The target is the anaerobic benzoate catabolism transcriptional regulator of Enhygromyxa salina, or possibly one domain of it: MDIEERPNWGPSEVELGRHLRQLRLDLSLGEEQVATRSGLQIEVIRALELGQHAADVDTLRSFAQALDMGLGELFTLWERQVLARRWGV

The starting binder is a 122-residue nanobody: QVQLQESGGGLVQAGGSLRLSCAASGNILFIFLMGWYRQAPGKERELVAGITISGITKYADSVKGRFTISRDNAKNTVYLQMNSLKPEDTAVYYCAVLAVTPSRPLRLYDYWGQGTQVTVSS

Predicted complex (target, then binder):
Amino acid sequence: MDIEERPNWGPSEVELGRHLRQLRLDLSLGEEQVATRSGLQIEVIRALELGQHAADVDTLRSFAQALDMGLGELFTLWERQVLARRWGV
Amino acid sequence: QVQLQESGGGLVQAGGSLRLSCAASGNILFIFLMGWYRQAPGKERELVAGITISGITKYADSVKGRFTISRDNAKNTVYLQMNSLKPEDTAVYYCAVLAVTPSRPLRLYDYWGQGTQVTVSS
Repeated sequence: MDIEERPNWGPSEVELGRHLRQLRLDLSLGEEQVATRSGLQIEVIRALELGQHAADVDTLRSFAQALDMGLGELFTLWERQVLARRWGV
Repeated sequence: QVQLQESGGGLVQAGGSLRLSCAASGNILFIFLMGWYRQAPGKERELVAGITISGITKYADSVKGRFTISRDNAKNTVYLQMNSLKPEDTAVYYCAVLAVTPSRPLRLYDYWGQGTQVTVSS
């Protein structure tokens, strides 16, 4: 069956950045700790958290790994915010 | 590219049951939401039921107690068990997913199936 990809709406890079920042803060980690553990430059960490960096899969995976989690867990933890925006819950 | 394969629609008598299925495949990192929307002639498309990866569900008030949504995360497949069907359930039912795909920048995308007709006769 042919399935046509349709335009979507969803949280912006800013909302993902807020989620990344909150995950870091919840673990009591500093930006420099995440930079060291991820191998990303601290400027990349800051830009990701502000939604100012075009994240790709590998960059986001490196960030998640610095928090001792996989991408799947990172997205699962974001689920509530995505749900609240989409379904008002 | 994401593809949604729907099945299970058809014609059924009032009081009857149908089970819809929808499998998602393609270039997907993570599916947040899977669900079913419906659209009857002259009406706007409405959410029927949705389910998250952790199993949180939402139902339209008009289908609560009659419809059950479930999800097989290993198969990226969502199911809608529709019991006690009424003529007012007649509509085209669309599978929809909200997903992250490996694009630049990473984004949430809504993907829609082609739709499957459900017709409930009196």

The site is largely helical. Target F75, W78, V82, L83 and W87 offer a nonpolar surface, punctuated by the charges of E79 and R86, while a second patch around target A55 and D56 meets the binder's CDR3 loop. Numbering is sequential along each chain and follows no antibody scheme. All structures and outcomes are computed rather than measured, so every effect on binding is a prediction.

Given Y111G in CDR3, the variant is expected to fall short of the starting design, which serves as the reference until something surpasses it. Neither tyrosine nor glycine touches the target consistently, yet the nanobody shifts and its T52 loses a hydrogen bond to target E79. The tyrosine may help shape the loop.

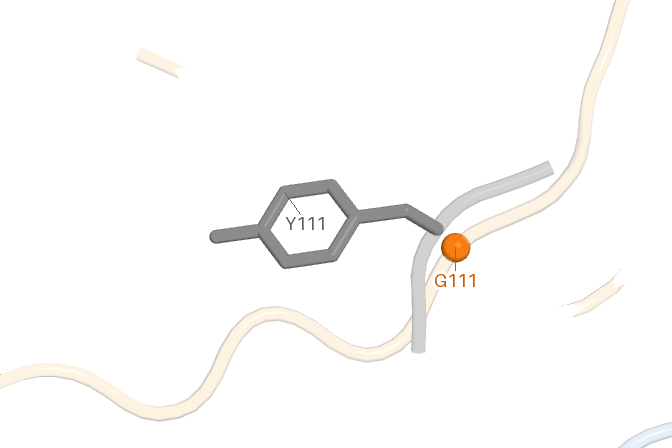
Y111G, with the old binder laid onto the new pose and no target residue near enough to draw; close-ups show old side chains in gray, new ones in orange and target residues in blue. Each close-up shows one of several predicted models, with close polar atoms joined by dashes; the text goes by what most predictions agree on, which may be fewer bonds.

Once L106A is introduced in CDR3, predicted binding weakens. The leucine rests against target A55, D56, V57 and L60, pairing its backbone with that of A55. The alanine variant cannot be placed reliably, so lost nonpolar packing is only a likely explanation.

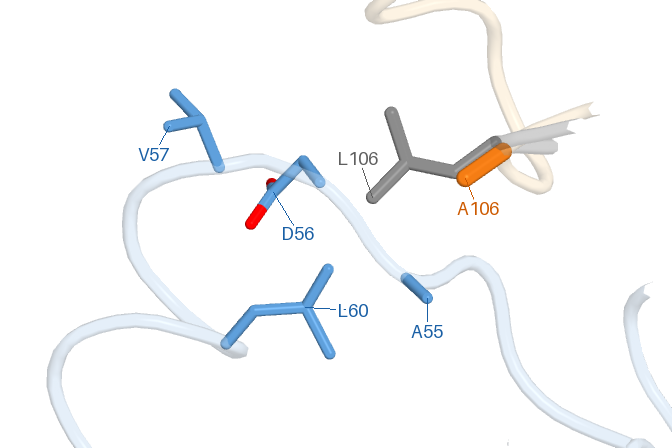
L106A beside target A55, D56, V57 and L60.

In the calculations, S54P in CDR2 is predicted to weaken binding. Serine donates a hydrogen bond to target E79, whereas proline, with neither hydroxyl nor backbone NH, only grazes it. Binder T52 also loses its bond to E79, and new ones from the backbones of binder L33 and I53 apparently do not compensate.

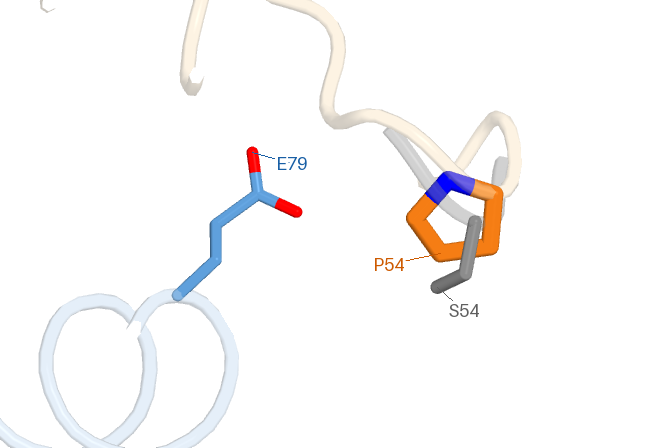
S54P beside target E79.

Consider F30W with F32R, a CDR1 pair that tends to worsen modelled binding. The two phenylalanines cover the target helix from G72 to V82, and the variant has no dependable placement. Charge near target F75 and W78 could be costly, as could the larger ring, but this round cannot separate them.

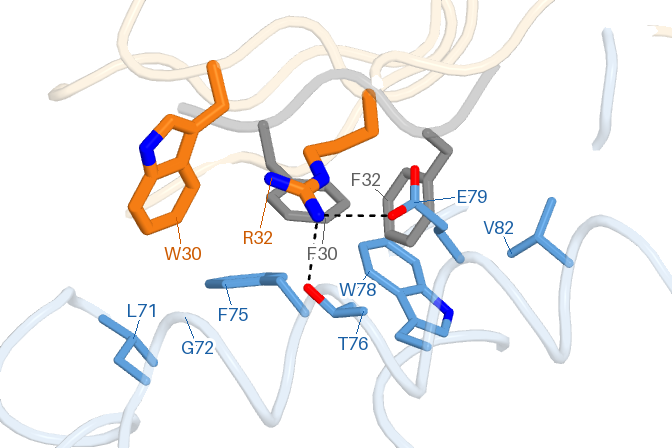
F30W and F32R along the target helix bearing F75, W78, E79 and V82.

Assuming the binder acquires T52S in CDR2 and P102S in CDR3, the complex is predicted to be more stable, and this variant becomes the reference. Binder S52 keeps threonine's hydrogen bond to target E79 and its packing against E79 and L83. Binder L33 now reaches target L83, and the backbone of binder I53 bonds to E79. Binder residue 102 only brushes target V57, before and after.

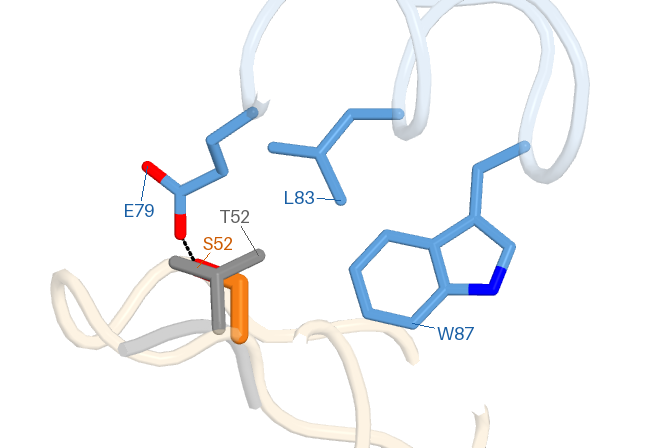
T52S beside target E79, L83 and W87.

Once S52T restores the threonine, the nanobody is expected to bind more weakly. Because binder S102 stays, this round isolates the benefit of serine at 52. Threonine still bonds to target E79 and even touches W87, but binder L33 loses target L83, and binder R104 its salt bridge to target D56. The extra methyl group may hinder close seating.

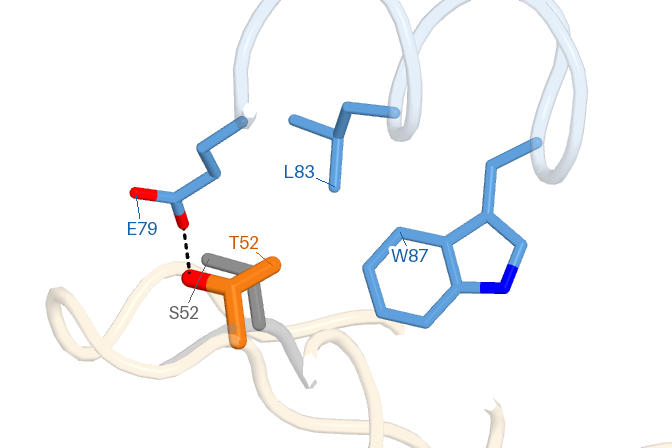
S52T beside target E79, L83 and W87.

In the models, L33R in CDR1 weakens binding greatly. Leucine lies against target L83, R86 and W87, while the arginine variant finds no convincing arrangement. A positive charge plausibly suits neither the nonpolar neighbours nor the like charge of R86.

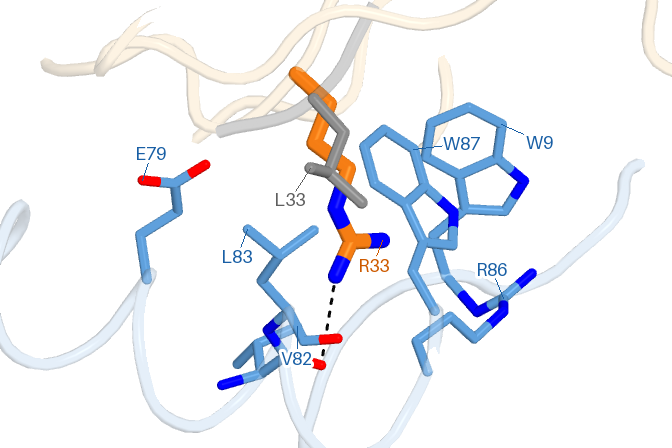
L33R among target V82, L83, R86 and W87.

Consider I31P in CDR1, which leaves predicted binding about the same and is not carried forward. Neither residue has a lasting contact with the target, which may explain the tolerance, although binder S52 loses its packing against target E79.

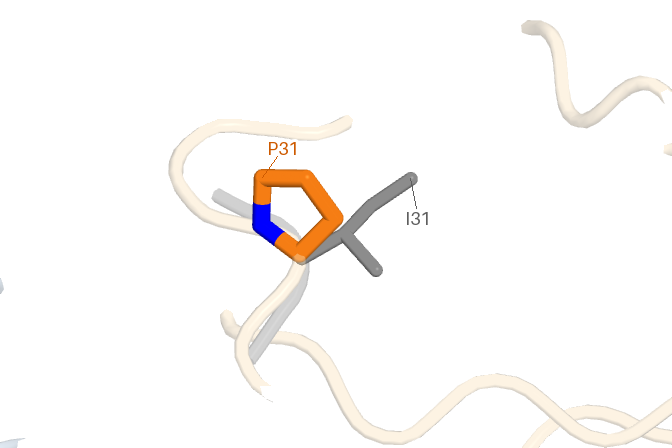
I31P, with no target residue near enough to draw.

Assuming the binder takes on S52Y, the complex is expected to be far less stable. No trustworthy placement emerges to replace serine's contacts with target E79 and L83. Together with the threonine result, this suggests that a hydroxyl serves best here on a very small side chain.

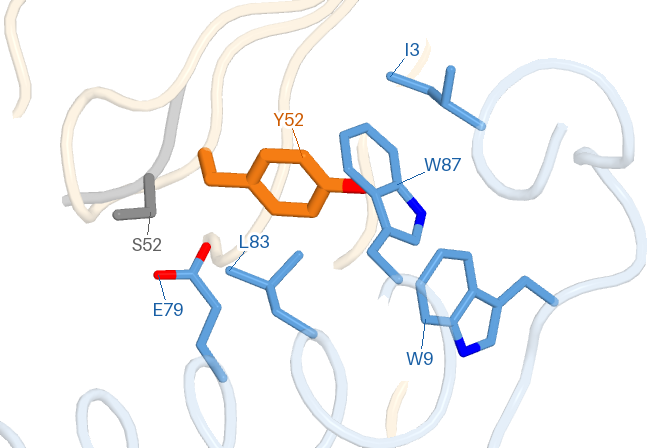
S52Y with target I3, W9, E79, L83 and W87.

Given L98W in CDR3, the variant is predicted to bind less well than the reference. Leucine touches target R86, and tryptophan adds P7 and W9. However, binder S52, P105 and L106 lose packing against target L83, A54 and D56, respectively. The large ring seems to gain its contacts at the expense of fit elsewhere.

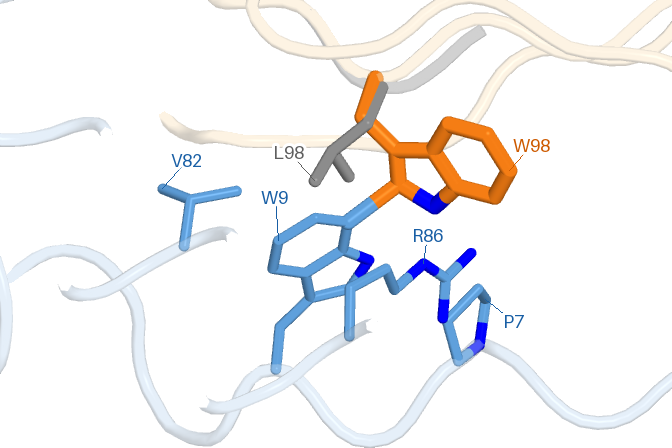
L98W with target P7, W9, V82 and R86.

Once F32V and Y111H are introduced, computed binding becomes much weaker. Phenylalanine at 32 meets target F75, W78 and V82, whereas valine reaches E79 and V82 but neither ring. Binder residue 111 still has no regular partner, and the nanobody moves on the site. Lost aromatic packing is a plausible cause, though the histidine may contribute.

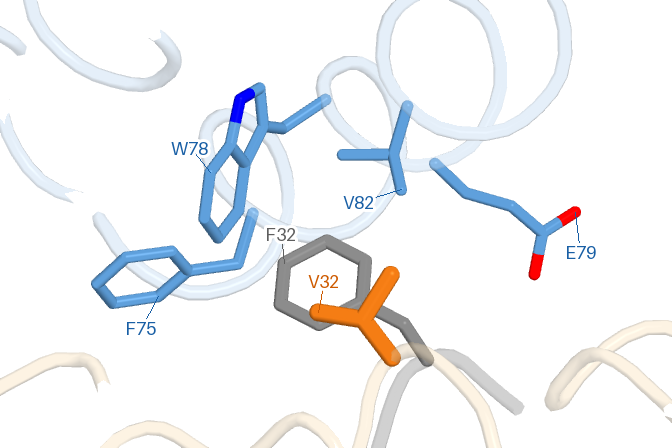
F32V beside target F75, W78, E79 and V82.

In the calculations, K58S in CDR2 is predicted to weaken binding. Lysine lies against target W87, which serine scarcely reaches, and the binder changes position. The long hydrocarbon stem of lysine probably provides useful cover for the indole ring.

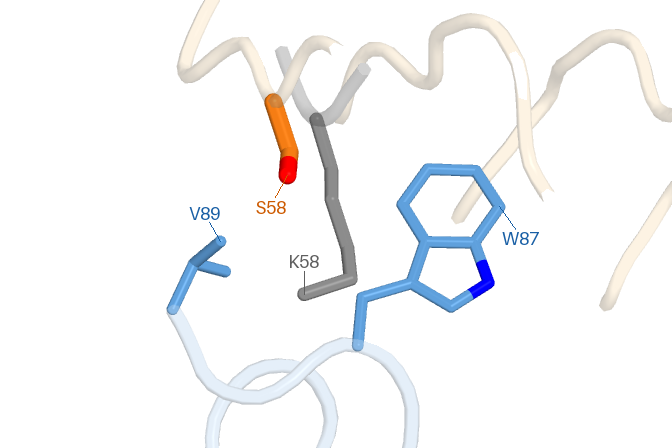
K58S beside target W87 and V89.

Consider F30L, which tends to lower predicted affinity. Phenylalanine spans target F75 and T76, but leucine retains only F75, and binder V100 loses its own contact with that ring. Nonpolar character alone appears insufficient, and the shape of phenylalanine may matter.

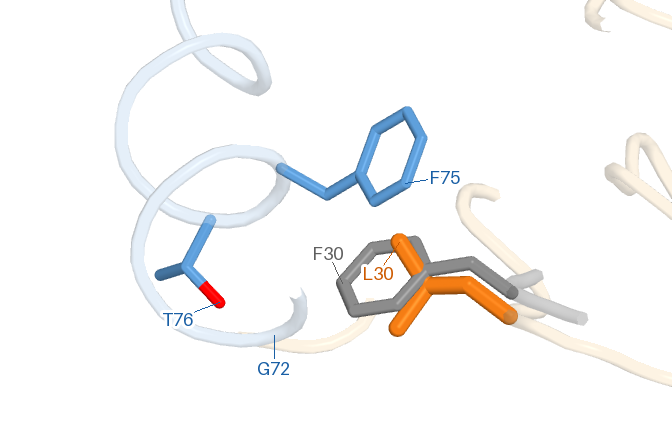
F30L beside target G72, F75 and T76.

Assuming the binder acquires Y111R, the modelled complex is less stable. Arginine reaches target E5, where tyrosine has no steady partner, but backbone hydrogen bonds from binder I53 to target E79 and from binder L108 to target S12 disappear. As with glycine, the losses suggest that tyrosine supports the interface indirectly.

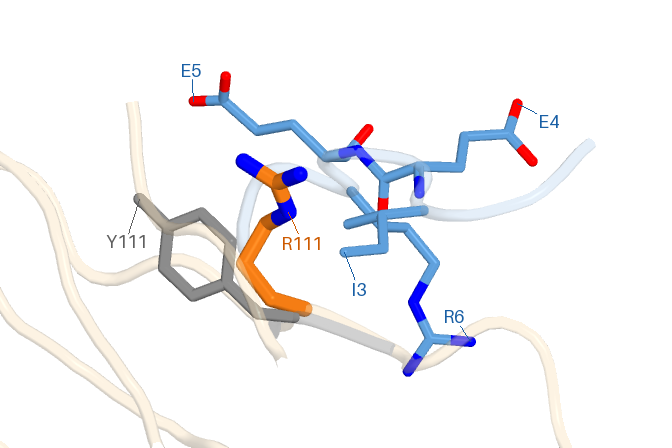
Y111R near target I3, E4, E5 and R6.

Given L29Q in CDR1, the variant is expected to trail the reference in binding. Glutamine trades leucine's contact with target F75 for packing against V57 and a hydrogen bond to R61. The nanobody shifts, its F30 leaving target T76 and its V100 leaving F75. New polar bonding apparently fails to repay the lost cover around F75.

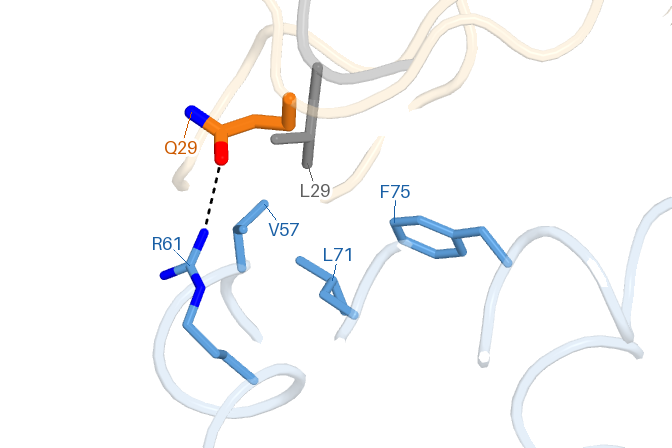
L29Q with target V57, R61, L71 and F75.

Once S54N and L98M are introduced, predicted affinity falls sharply. Asparagine keeps a hydrogen bond to target E79 but lacks serine's additional backbone bond, and binder S52 stops packing there. Methionine retains target R86 and adds V82. These modest changes do not explain so large an effect, and neither mutation can be blamed alone.

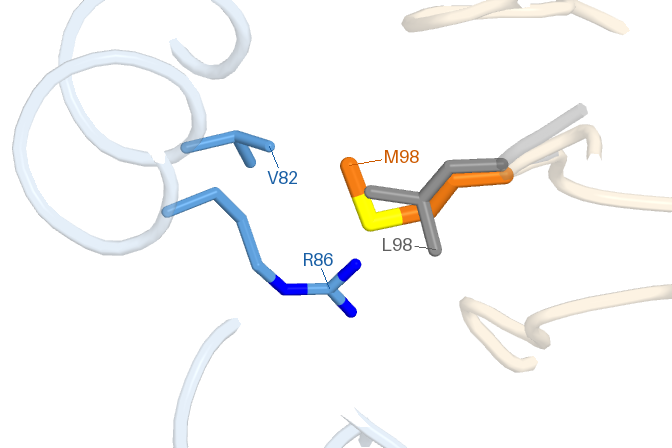
L98M beside target V82 and R86.

In the models, L33F with S54L weakens binding. Phenylalanine keeps target L83 and W87 but loses R86. Leucine at 54 touches target T76 instead of bonding to E79, and binder S52 lets go of E79 too. Depriving that carboxylate of donors is probably costly, although the two mutations are not tested separately.

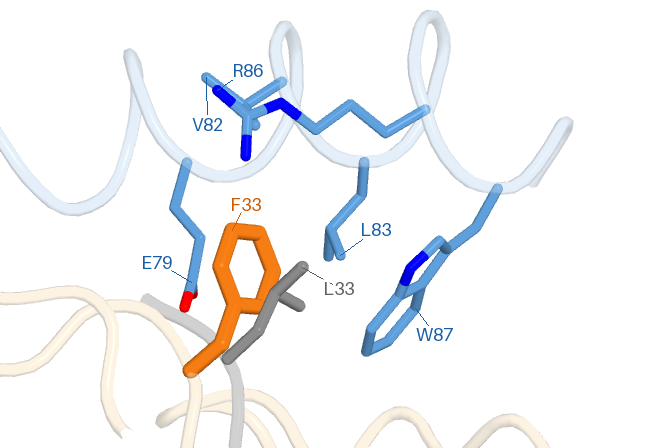
L33F with target E79, V82, L83, R86 and W87.

Consider D110E in CDR3, which improves predicted binding and is carried into the reference. Both acids form a salt bridge with target R86, but glutamate is one methylene longer. The nanobody resettles, its framework Y37 bonding to R86 and its L33 and P105 gaining target V82 and D56, respectively. The added reach may allow a better overall fit, even though binder R104 gives up its salt bridge to D56.

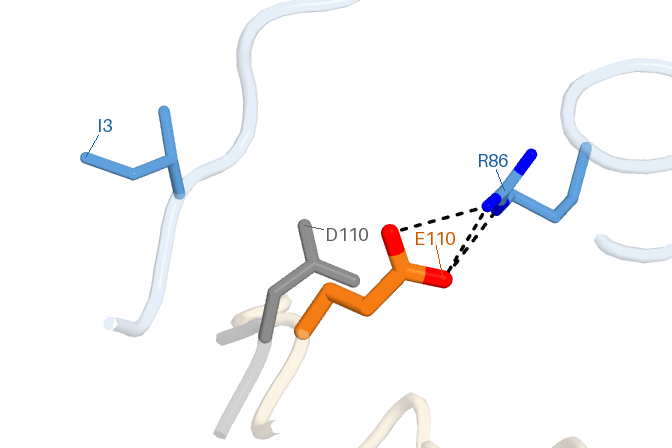
D110E with target I3 and R86.

Assuming the binder acquires F32N and L106R, the complex is predicted to be far less stable. Asparagine keeps target V82 but loses F75 and W78. In the current reference, binder L106 packs against target E13, L16, A55 and L60, with backbone bonds to S12 and E13. Arginine bonds to the backbone of target H53 instead and abandons both leucines. Each mutation removes nonpolar packing, so either or both may be responsible.

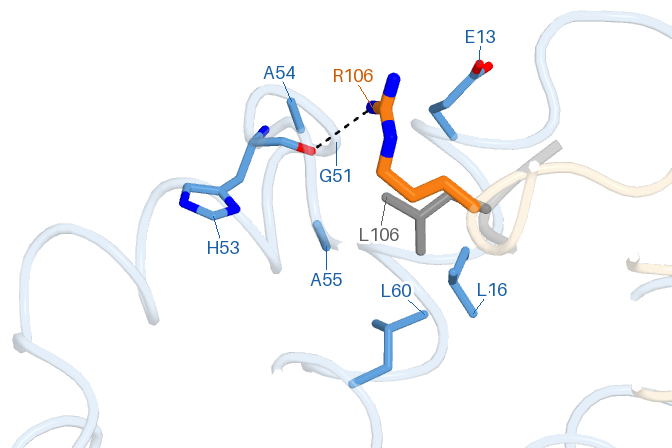
L106R among target E13, L16, H53, A55 and L60.

The best design overall carries T52S, P102S and D110E, and is predicted to bind far better than the start: QVQLQESGGGLVQAGGSLRLSCAASGNILFIFLMGWYRQAPGKERELVAGISISGITKYADSVKGRFTISRDNAKNTVYLQMNSLKPEDTAVYYCAVLAVTSSRPLRLYEYWGQGTQVTVSS

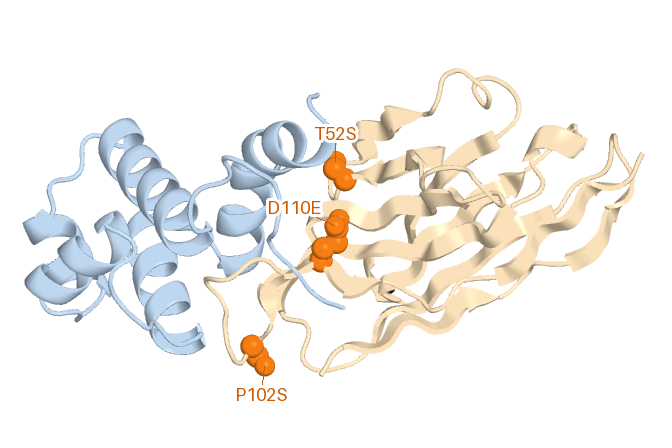
The final complex, with the target in pale blue, the binder in pale orange and side chains that differ from the start as orange spheres.

The predictions favor a binder that covers this target's nonpolar surface with closely fitting side chains. Binder L29, F30 and F32 surround target F75, binder L33 lies among target V82, L83, R86 and W87, and the long K58 of the binder also covers W87. In CDR3, L106 meets target L16 and L60, while L108 meets target W9, W78 and V82.

The target's charges call for well-placed partners. Its E79 is best served by small donors, the serines at binder positions 52 and 54, helped by the adjoining backbone. For its R86, the models prefer glutamate to aspartate at binder position 110, with binder Y37 alongside. They disfavor extra bulk at binder positions 52 and 98, shorter or polar replacements for the nonpolar contact residues, and removal of binder Y111, despite its sparse direct contact. A new contact is best judged together with whatever the rest of the interface gives up for it.